Reading a nanobody's interface with a DUF1934 domain-containing protein

The surface covered by this nanobody consisted mostly of strands, with a few adjoining loops, and it mixed oily and aromatic side chains with polar and acidic ones. It belonged to our target, a DUF1934 domain-containing protein.

The target sequence: MKIRMRNTIQFDEQLEVIDQLYDVEVHEKGDYSYLLFYNEEKEKVVIKFHGQELVMSRFSNPKTIMRFLKDSDSLAYIPTPMGMQEFIIQTNRYQVDGQKIELDYQLQNQEGHPFASYQLEITWG

The starting nanobody: QVQLQESGGGLVQPGGSLRLSCAASGTTYIPLDTGWYRQAPGKERELVASIYLGRFIGYAESVEGRFTISRDNVKNTLYLQMNSLKPEDTAMYYCRDRRRYSWGQGTQVTVSS

In silico complex, binder last:
Amino acid sequence: MKIRMRNTIQFDEQLEVIDQLYDVEVHEKGDYSYLLFYNEEKEKVVIKFHGQELVMSRFSNPKTIMRFLKDSDSLAYIPTPMGMQEFIIQTNRYQVDGQKIELDYQLQNQEGHPFASYQLEITWG
Amino acid sequence: QVQLQESGGGLVQPGGSLRLSCAASGTTYIPLDTGWYRQAPGKERELVASIYLGRFIGYAESVEGRFTISRDNVKNTLYLQMNSLKPEDTAMYYCRDRRRYSWGQGTQVTVSS
């Protein structure tokens, strides 16, 4: 079973498309669905979601956590060489339909100004 | 497919300077998340300097104040300016596209009297 993650990233005038395919395990527990895979660094990635929320955790040292809420701003905790950084996530679109997730979001600085935009499509099967 | 090619390594005396270059091809722009890593014999590969989302820059403590990472989108090239070099900086240096997990082949830096 495969997961495909296609992320279109806009920063200033630069556009990048990242399109990655991994082996995935799919689990259901309570009201949540779970997608588990290992990236090319052999770090575990867990996508925990339901129709209103998605939490992506990458088990690096330290761990990366990104939480997306359909109707609210949320936080990303991302390790950088300057230490852990906290960014505001504005989710503009979050849609789960079958084995497809569409997630459009922006990262904002602490003053609330967006500086990067993302269109993430996740499919599995 | 992103391809990375390092250059600019060599033999230098302690206190000297080198500038490493990493040319990116197979992409319209230099990747937003890039970095320089190094590996000395018998040691694990370590992060030296990186750029996150095209503008957030960080350095390993051992090189801060001496090394400067930068990018040139016109030349599609990532740089590492290395000043005040020490014997401890001797290593194979690699550039990396951190989102695509692409590595260059490396360029050797040797600091010896």

All structures and outcomes here were computed predictions rather than measurements, so real binding may differ. Residues are numbered sequentially along each chain, not by an antibody scheme. Every substitution was in the nanobody, and each mutant was built on, and compared with, the best design so far.

1. We begin in CDR3, with R to K at position 99. The arginine lay against target I9 and I18, its backbone hydrogen-bonded to Q20. Lysine was predicted to diminish binding. The mutant could not be placed reliably, suggesting that positive charge alone was not what this site needed.

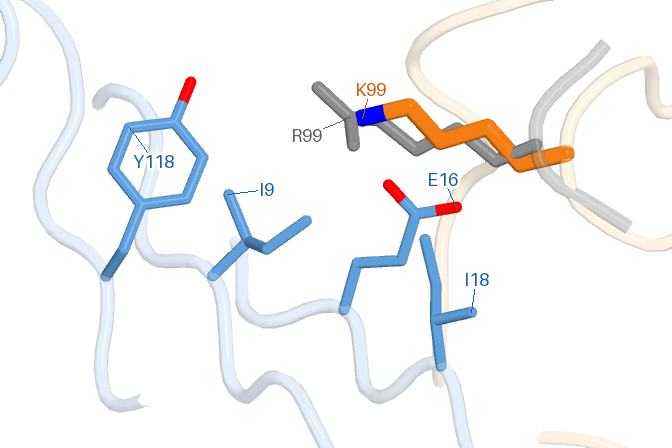
R to K at position 99, with the old side chain gray, the new one orange, and target I9, E16, I18 and Y118 blue. In every panel, a dashed line is a polar contact in that particular model; the text counts only contacts that most of the models share.

2. In CDR2, F to I at position 56 replaced a ring resting on target F115. Predicted binding was greatly diminished, and no dependable arrangement emerged. Perhaps a branched side chain could not reproduce the fit between two aromatics.

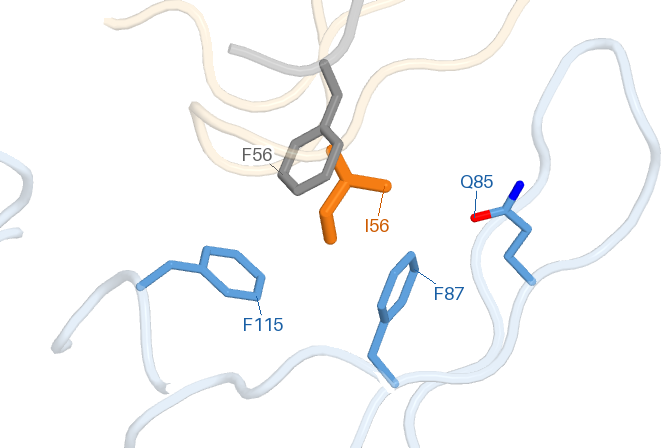
F to I at position 56, near target F87 and F115.

3. Next door, R to Y at position 55 changed a residue that leaned on target F11. This was predicted to diminish binding sharply. With the complex left uncertain, contacts offered no explanation.

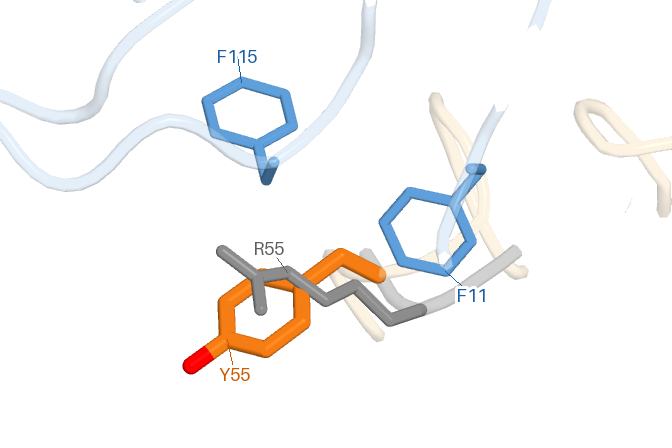
R to Y at position 55, beside target F11 and F115.

4. Consider R to P at position 100. The arginine touched target E16 and I18, formed a salt bridge with E16 and hydrogen-bonded to the V17 backbone. Expected binding diminished steeply, with no convincing placement. Proline lacks both the charge and the hydrogen-bond donors, and may also have bent the loop.

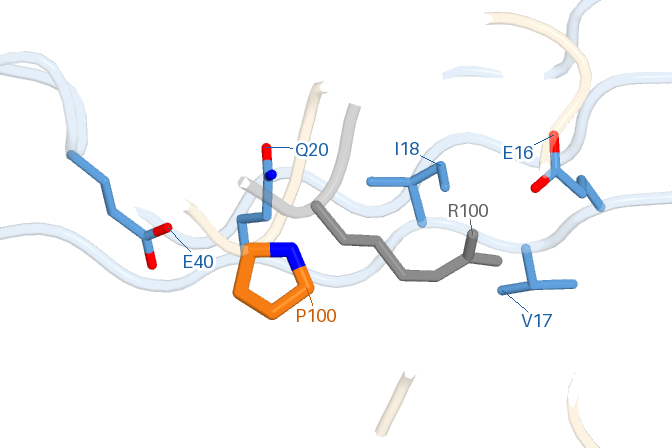
R to P at position 100, overlaid on the earlier design's pose, with target E16, V17 and I18.

5. R to L at position 99 revisited the arginine on target I9 and I18. Leucine was predicted to boost binding and was carried forward. It met target E16 and I18 and kept the backbone bond to Q20, while nanobody D97 no longer sat near the like-charged E16. A good nonpolar fit or reduced repulsion may have helped in this setting.

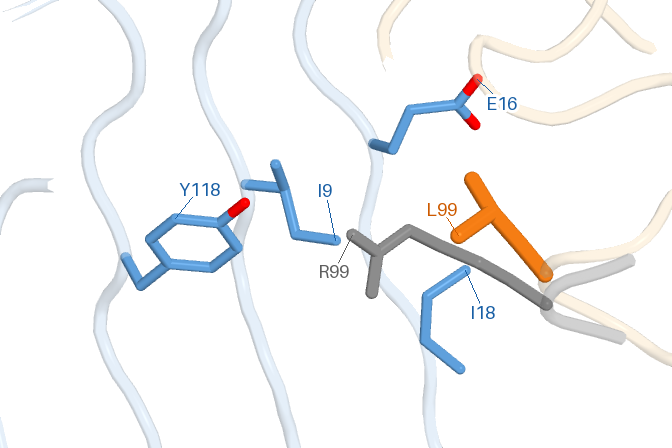
R to L at position 99, among target I9, E16 and I18.

6. This mutant paired L to V at position 53 with G to R at position 58. The leucine contacted target F11 and F115, and the glycine grazed P81. Together they greatly diminished predicted binding, leaving the docking unresolved. Lost reach or added bulk could have been responsible.

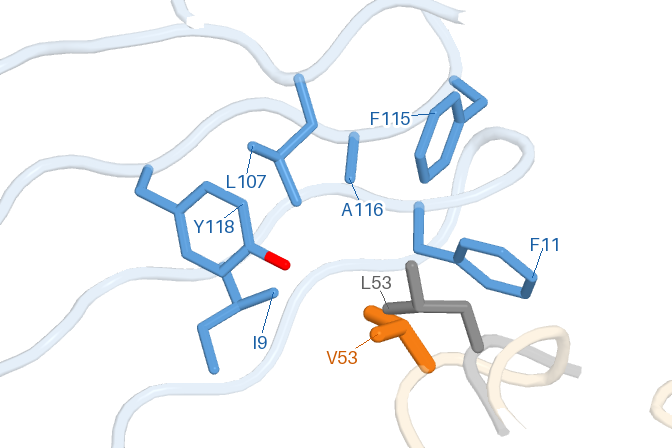
L to V at position 53, near target F11 and F115.

7. I to V at position 57 shortened a residue that only brushed target P81 and M82. Predicted binding held steady, and isoleucine stayed. Valine made the same glancing contacts, so the missing carbon probably contributed little.

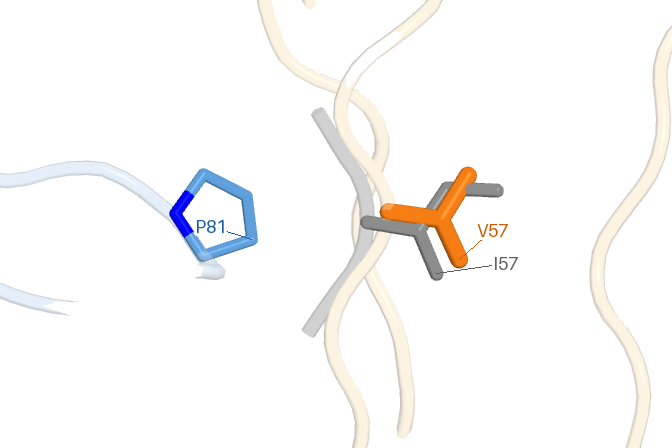
I to V at position 57, beside target P81.

8. L to N at position 99 came with Y to F at position 101. The leucine lay on target E16 and I18, the tyrosine on E40 and E41. The pair was predicted to diminish binding severely, and gave no trustworthy complex. Either the short polar amide or the missing hydroxyl might have mattered.

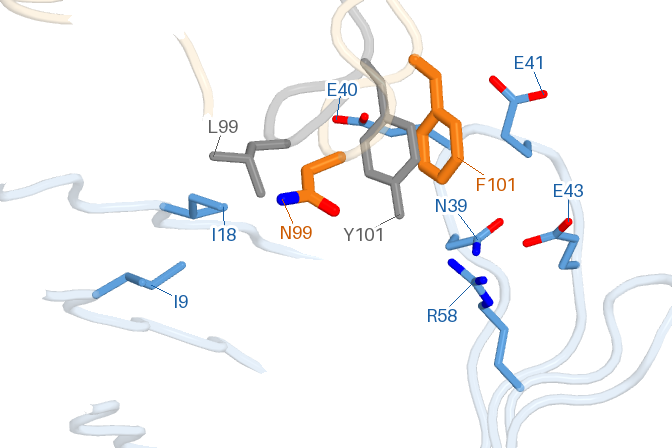
L to N at position 99 and Y to F at position 101, with target I18, E40 and E41.

9. Now take Y to G at position 29, in CDR1, with Y to W at position 52. The first tyrosine touched target Q14, the second I78, T80 and P81. The combination boosted predicted binding, and both were kept. Glycine scarcely reached Q14, but tryptophan added target F87 and L107 to the old contacts, and nanobody T28 gained a hydrogen bond to the target L15 backbone. The larger ring plausibly filled a hydrophobic patch, though the glycine may have shared the credit.

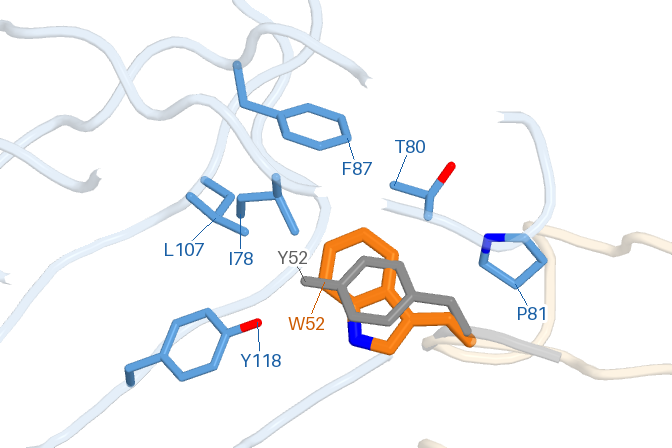
Y to W at position 52, among target I78, T80, P81, F87 and L107.

10. I to V at position 30 accompanied S to N at position 50. The isoleucine's backbone bonded to target Q14, and the serine sat against P81. Modelled binding was about the same, so neither was adopted. Both contacts survived, and an extra hydrogen bond from nanobody N73 to target Q14 brought no evident net benefit.

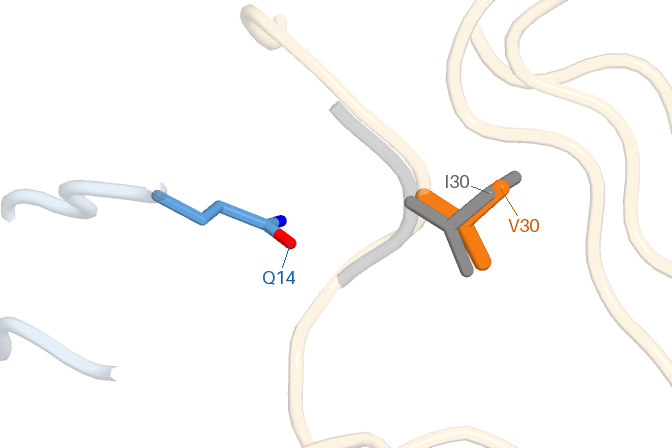
I to V at position 30, beside target Q14.

11. Next came L to W at position 53 and Y to T at position 101. The leucine met target F11 and F115, while the tyrosine lay along N39, E40 and E41, hydrogen-bonding to N39. Binding was predicted to diminish greatly, and the nanobody found no clear seat. Crowding by tryptophan and threonine's short reach were both possible causes.

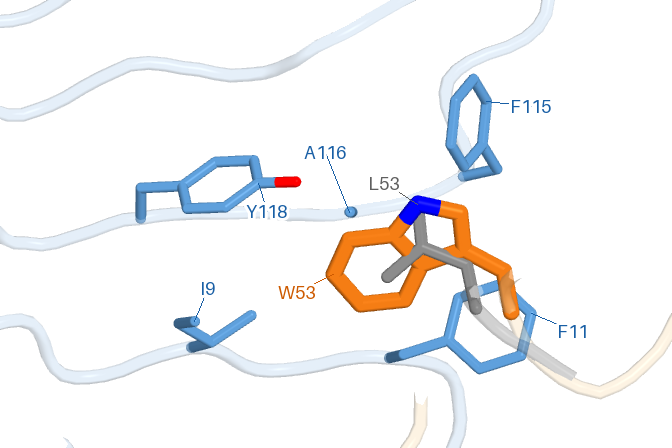
L to W at position 53, near target F11, F115 and Y118.

12. I to V at position 57 was repeated on the updated design, where isoleucine still skimmed target P81 and M82. Predicted binding hardly moved, and isoleucine remained. Valine skimmed the same pair, and nanobody T28 lost its bond to target L15 at little apparent cost.

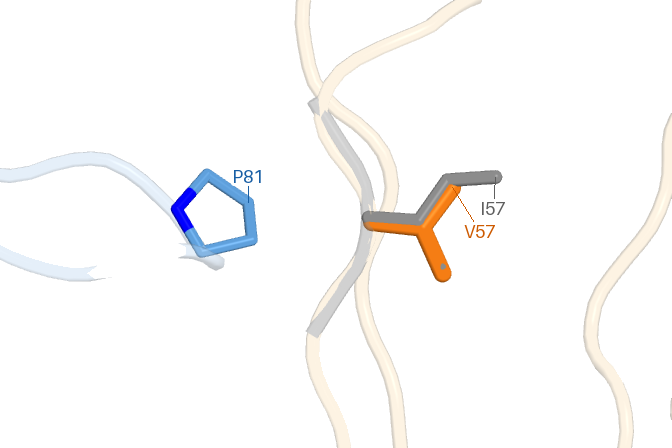
I to V at position 57, next to target P81.

13. I to L at position 30 altered the residue whose backbone bonded to target Q14. This was predicted to boost binding, giving a new best design so far. Leucine actually lost that bond and made only faint contact with Q14. Elsewhere, nanobody W52 traded target I78 for F115, and nanobody F56 replaced L32 against target F11. The benefit may therefore have been indirect, outweighing the return of nanobody D97 to the vicinity of target E16.

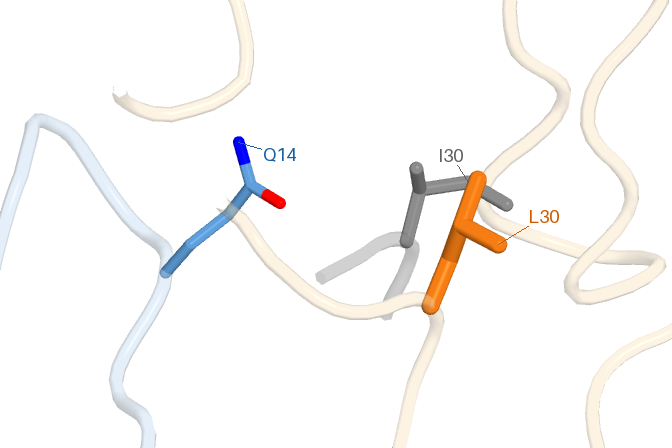
I to L at position 30, beside target Q14.

14. W to F at position 52 was combined with G to S at position 58. The tryptophan spanned target T80, P81, F87, L107 and F115, whereas the glycine just reached P81. Computed binding diminished sharply. Serine remained peripheral, but phenylalanine held no consistent contact, making the smaller ring the likelier cause, although it was not tested alone.

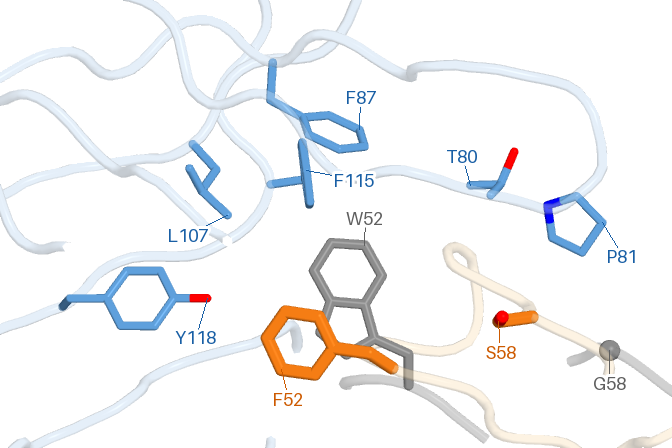
W to F at position 52 and G to S at position 58, with target P81, F87 and L107.

15. L to T at position 30 and L to N at position 53 replaced leucines that respectively grazed target Q14 and pressed on F11 and F115. They were predicted to diminish binding greatly. Threonine restored the backbone bond to Q14, and asparagine bonded to target Y118 but left F11, as did nanobody F56. New hydrogen bonds apparently could not repay the disturbed hydrophobic packing.

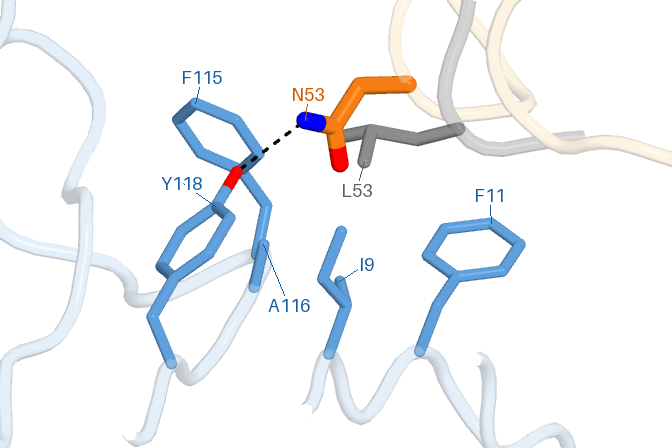
L to N at position 53, near target F11, F115 and Y118.

16. Y to G at position 101 removed the side chain lying along target N39, E40 and E41. Predicted binding diminished. Glycine kept only a light touch on E40, so the lost packing and hydrogen bond to N39 probably accounted for the decline.

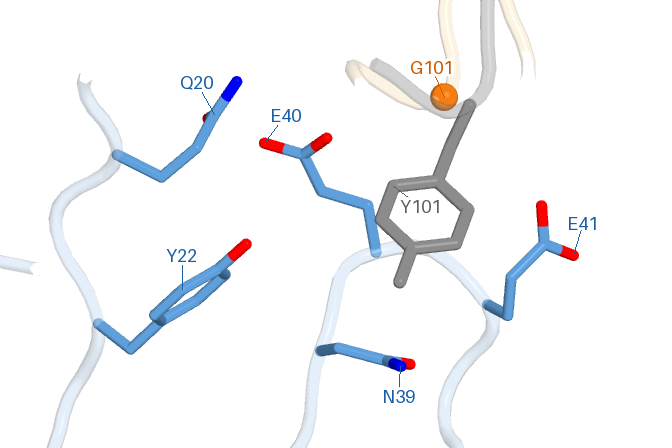
Y to G at position 101, by target N39, E40 and E41.

17. L to R at position 99 restored the original residue where leucine rested on target I18. Expected binding was essentially unchanged, and leucine stayed. Arginine added target I9 and preserved the backbone bond to Q20. Leucine's earlier advantage thus seemed to depend on the surrounding design.

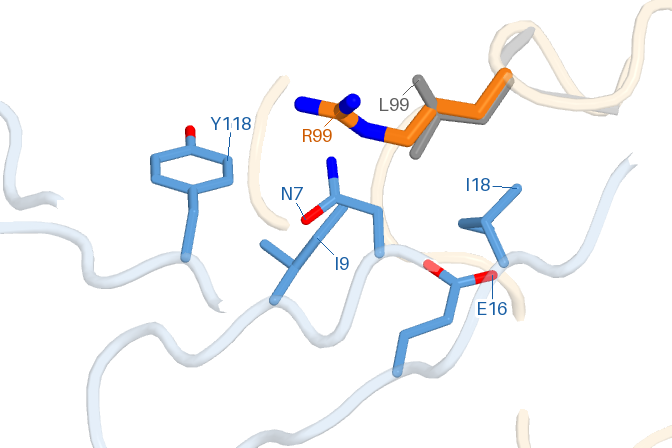
L to R at position 99, near target I9 and I18.

18. R to E at position 98 joined L to R at position 99. The old arginine had no lasting partner on the target, and the leucine touched I18. Predicted binding stayed level, and neither was retained. The new arginine again reached target I9 and I18, while the glutamate remained unengaged, which probably made the charge reversal tolerable.

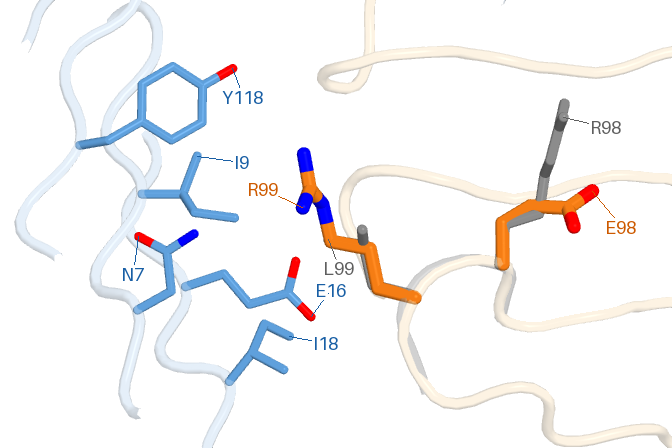
R to E at position 98 and L to R at position 99, with target I9 and I18.

19. Y to R at position 101 exchanged the tyrosine that covered target N39, E40 and E41 and bonded to N39. Little change in binding was predicted, so tyrosine stayed. Arginine covered the same residues and formed a salt bridge with E40, but approached the target's R58. Attraction and repulsion may have roughly cancelled.

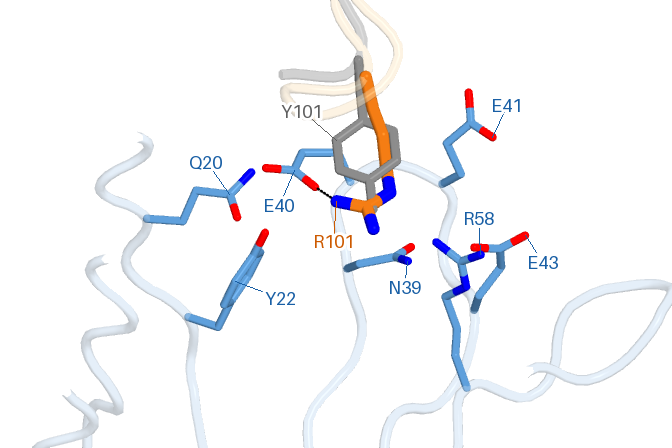
Y to R at position 101, among target N39, E40, E41 and R58.

The best design overall was mutant 13, carrying Y to G at position 29, I to L at position 30, Y to W at position 52 and R to L at position 99. It was predicted to bind far better than the starting nanobody, with moderate confidence in the modelled interface.

Its sequence: QVQLQESGGGLVQPGGSLRLSCAASGTTGLPLDTGWYRQAPGKERELVASIWLGRFIGYAESVEGRFTISRDNVKNTLYLQMNSLKPEDTAMYYCRDRLRYSWGQGTQVTVSS

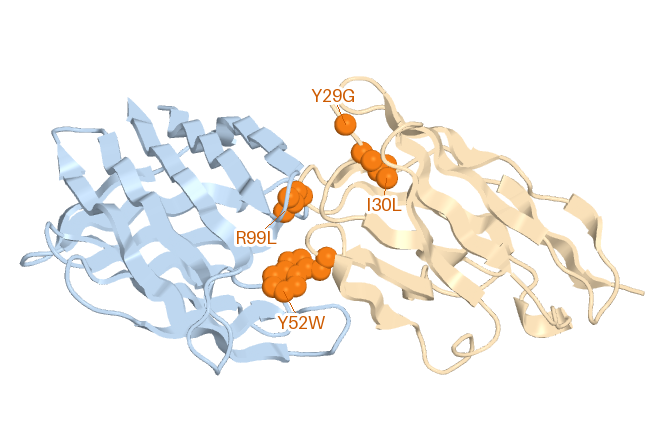
The whole final complex, with the target pale blue, the nanobody pale orange and side chains that differ from the start as orange spheres.

So what did this target want? In CDR2, the predictions favored substantial hydrophobic side chains: tryptophan at 52 against target P81, F87, L107 and F115, leucine at 53 against F11 and F115, and phenylalanine at 56 against F11 and M82. They also favored keeping arginines at 55 and 100, paired with target D12 and E16. Position 99 accepted leucine or arginine over target I18, and position 101 suited a long side chain with a polar tip, tyrosine or arginine, beside target N39, E40 and E41. Nanobody L32, R71 and R96 also made contacts but were never varied, while positions 57 and 98 tolerated the changes tried.

The predictions argued against isoleucine at 56, tyrosine at 55, lysine at 99, proline at 100 and glycine at 101. Less certainly, since the evidence came from paired substitutions, they also discouraged shrinking the ring at 52 or changing the size or polarity of the leucine at 53, even in exchange for a hydrogen bond.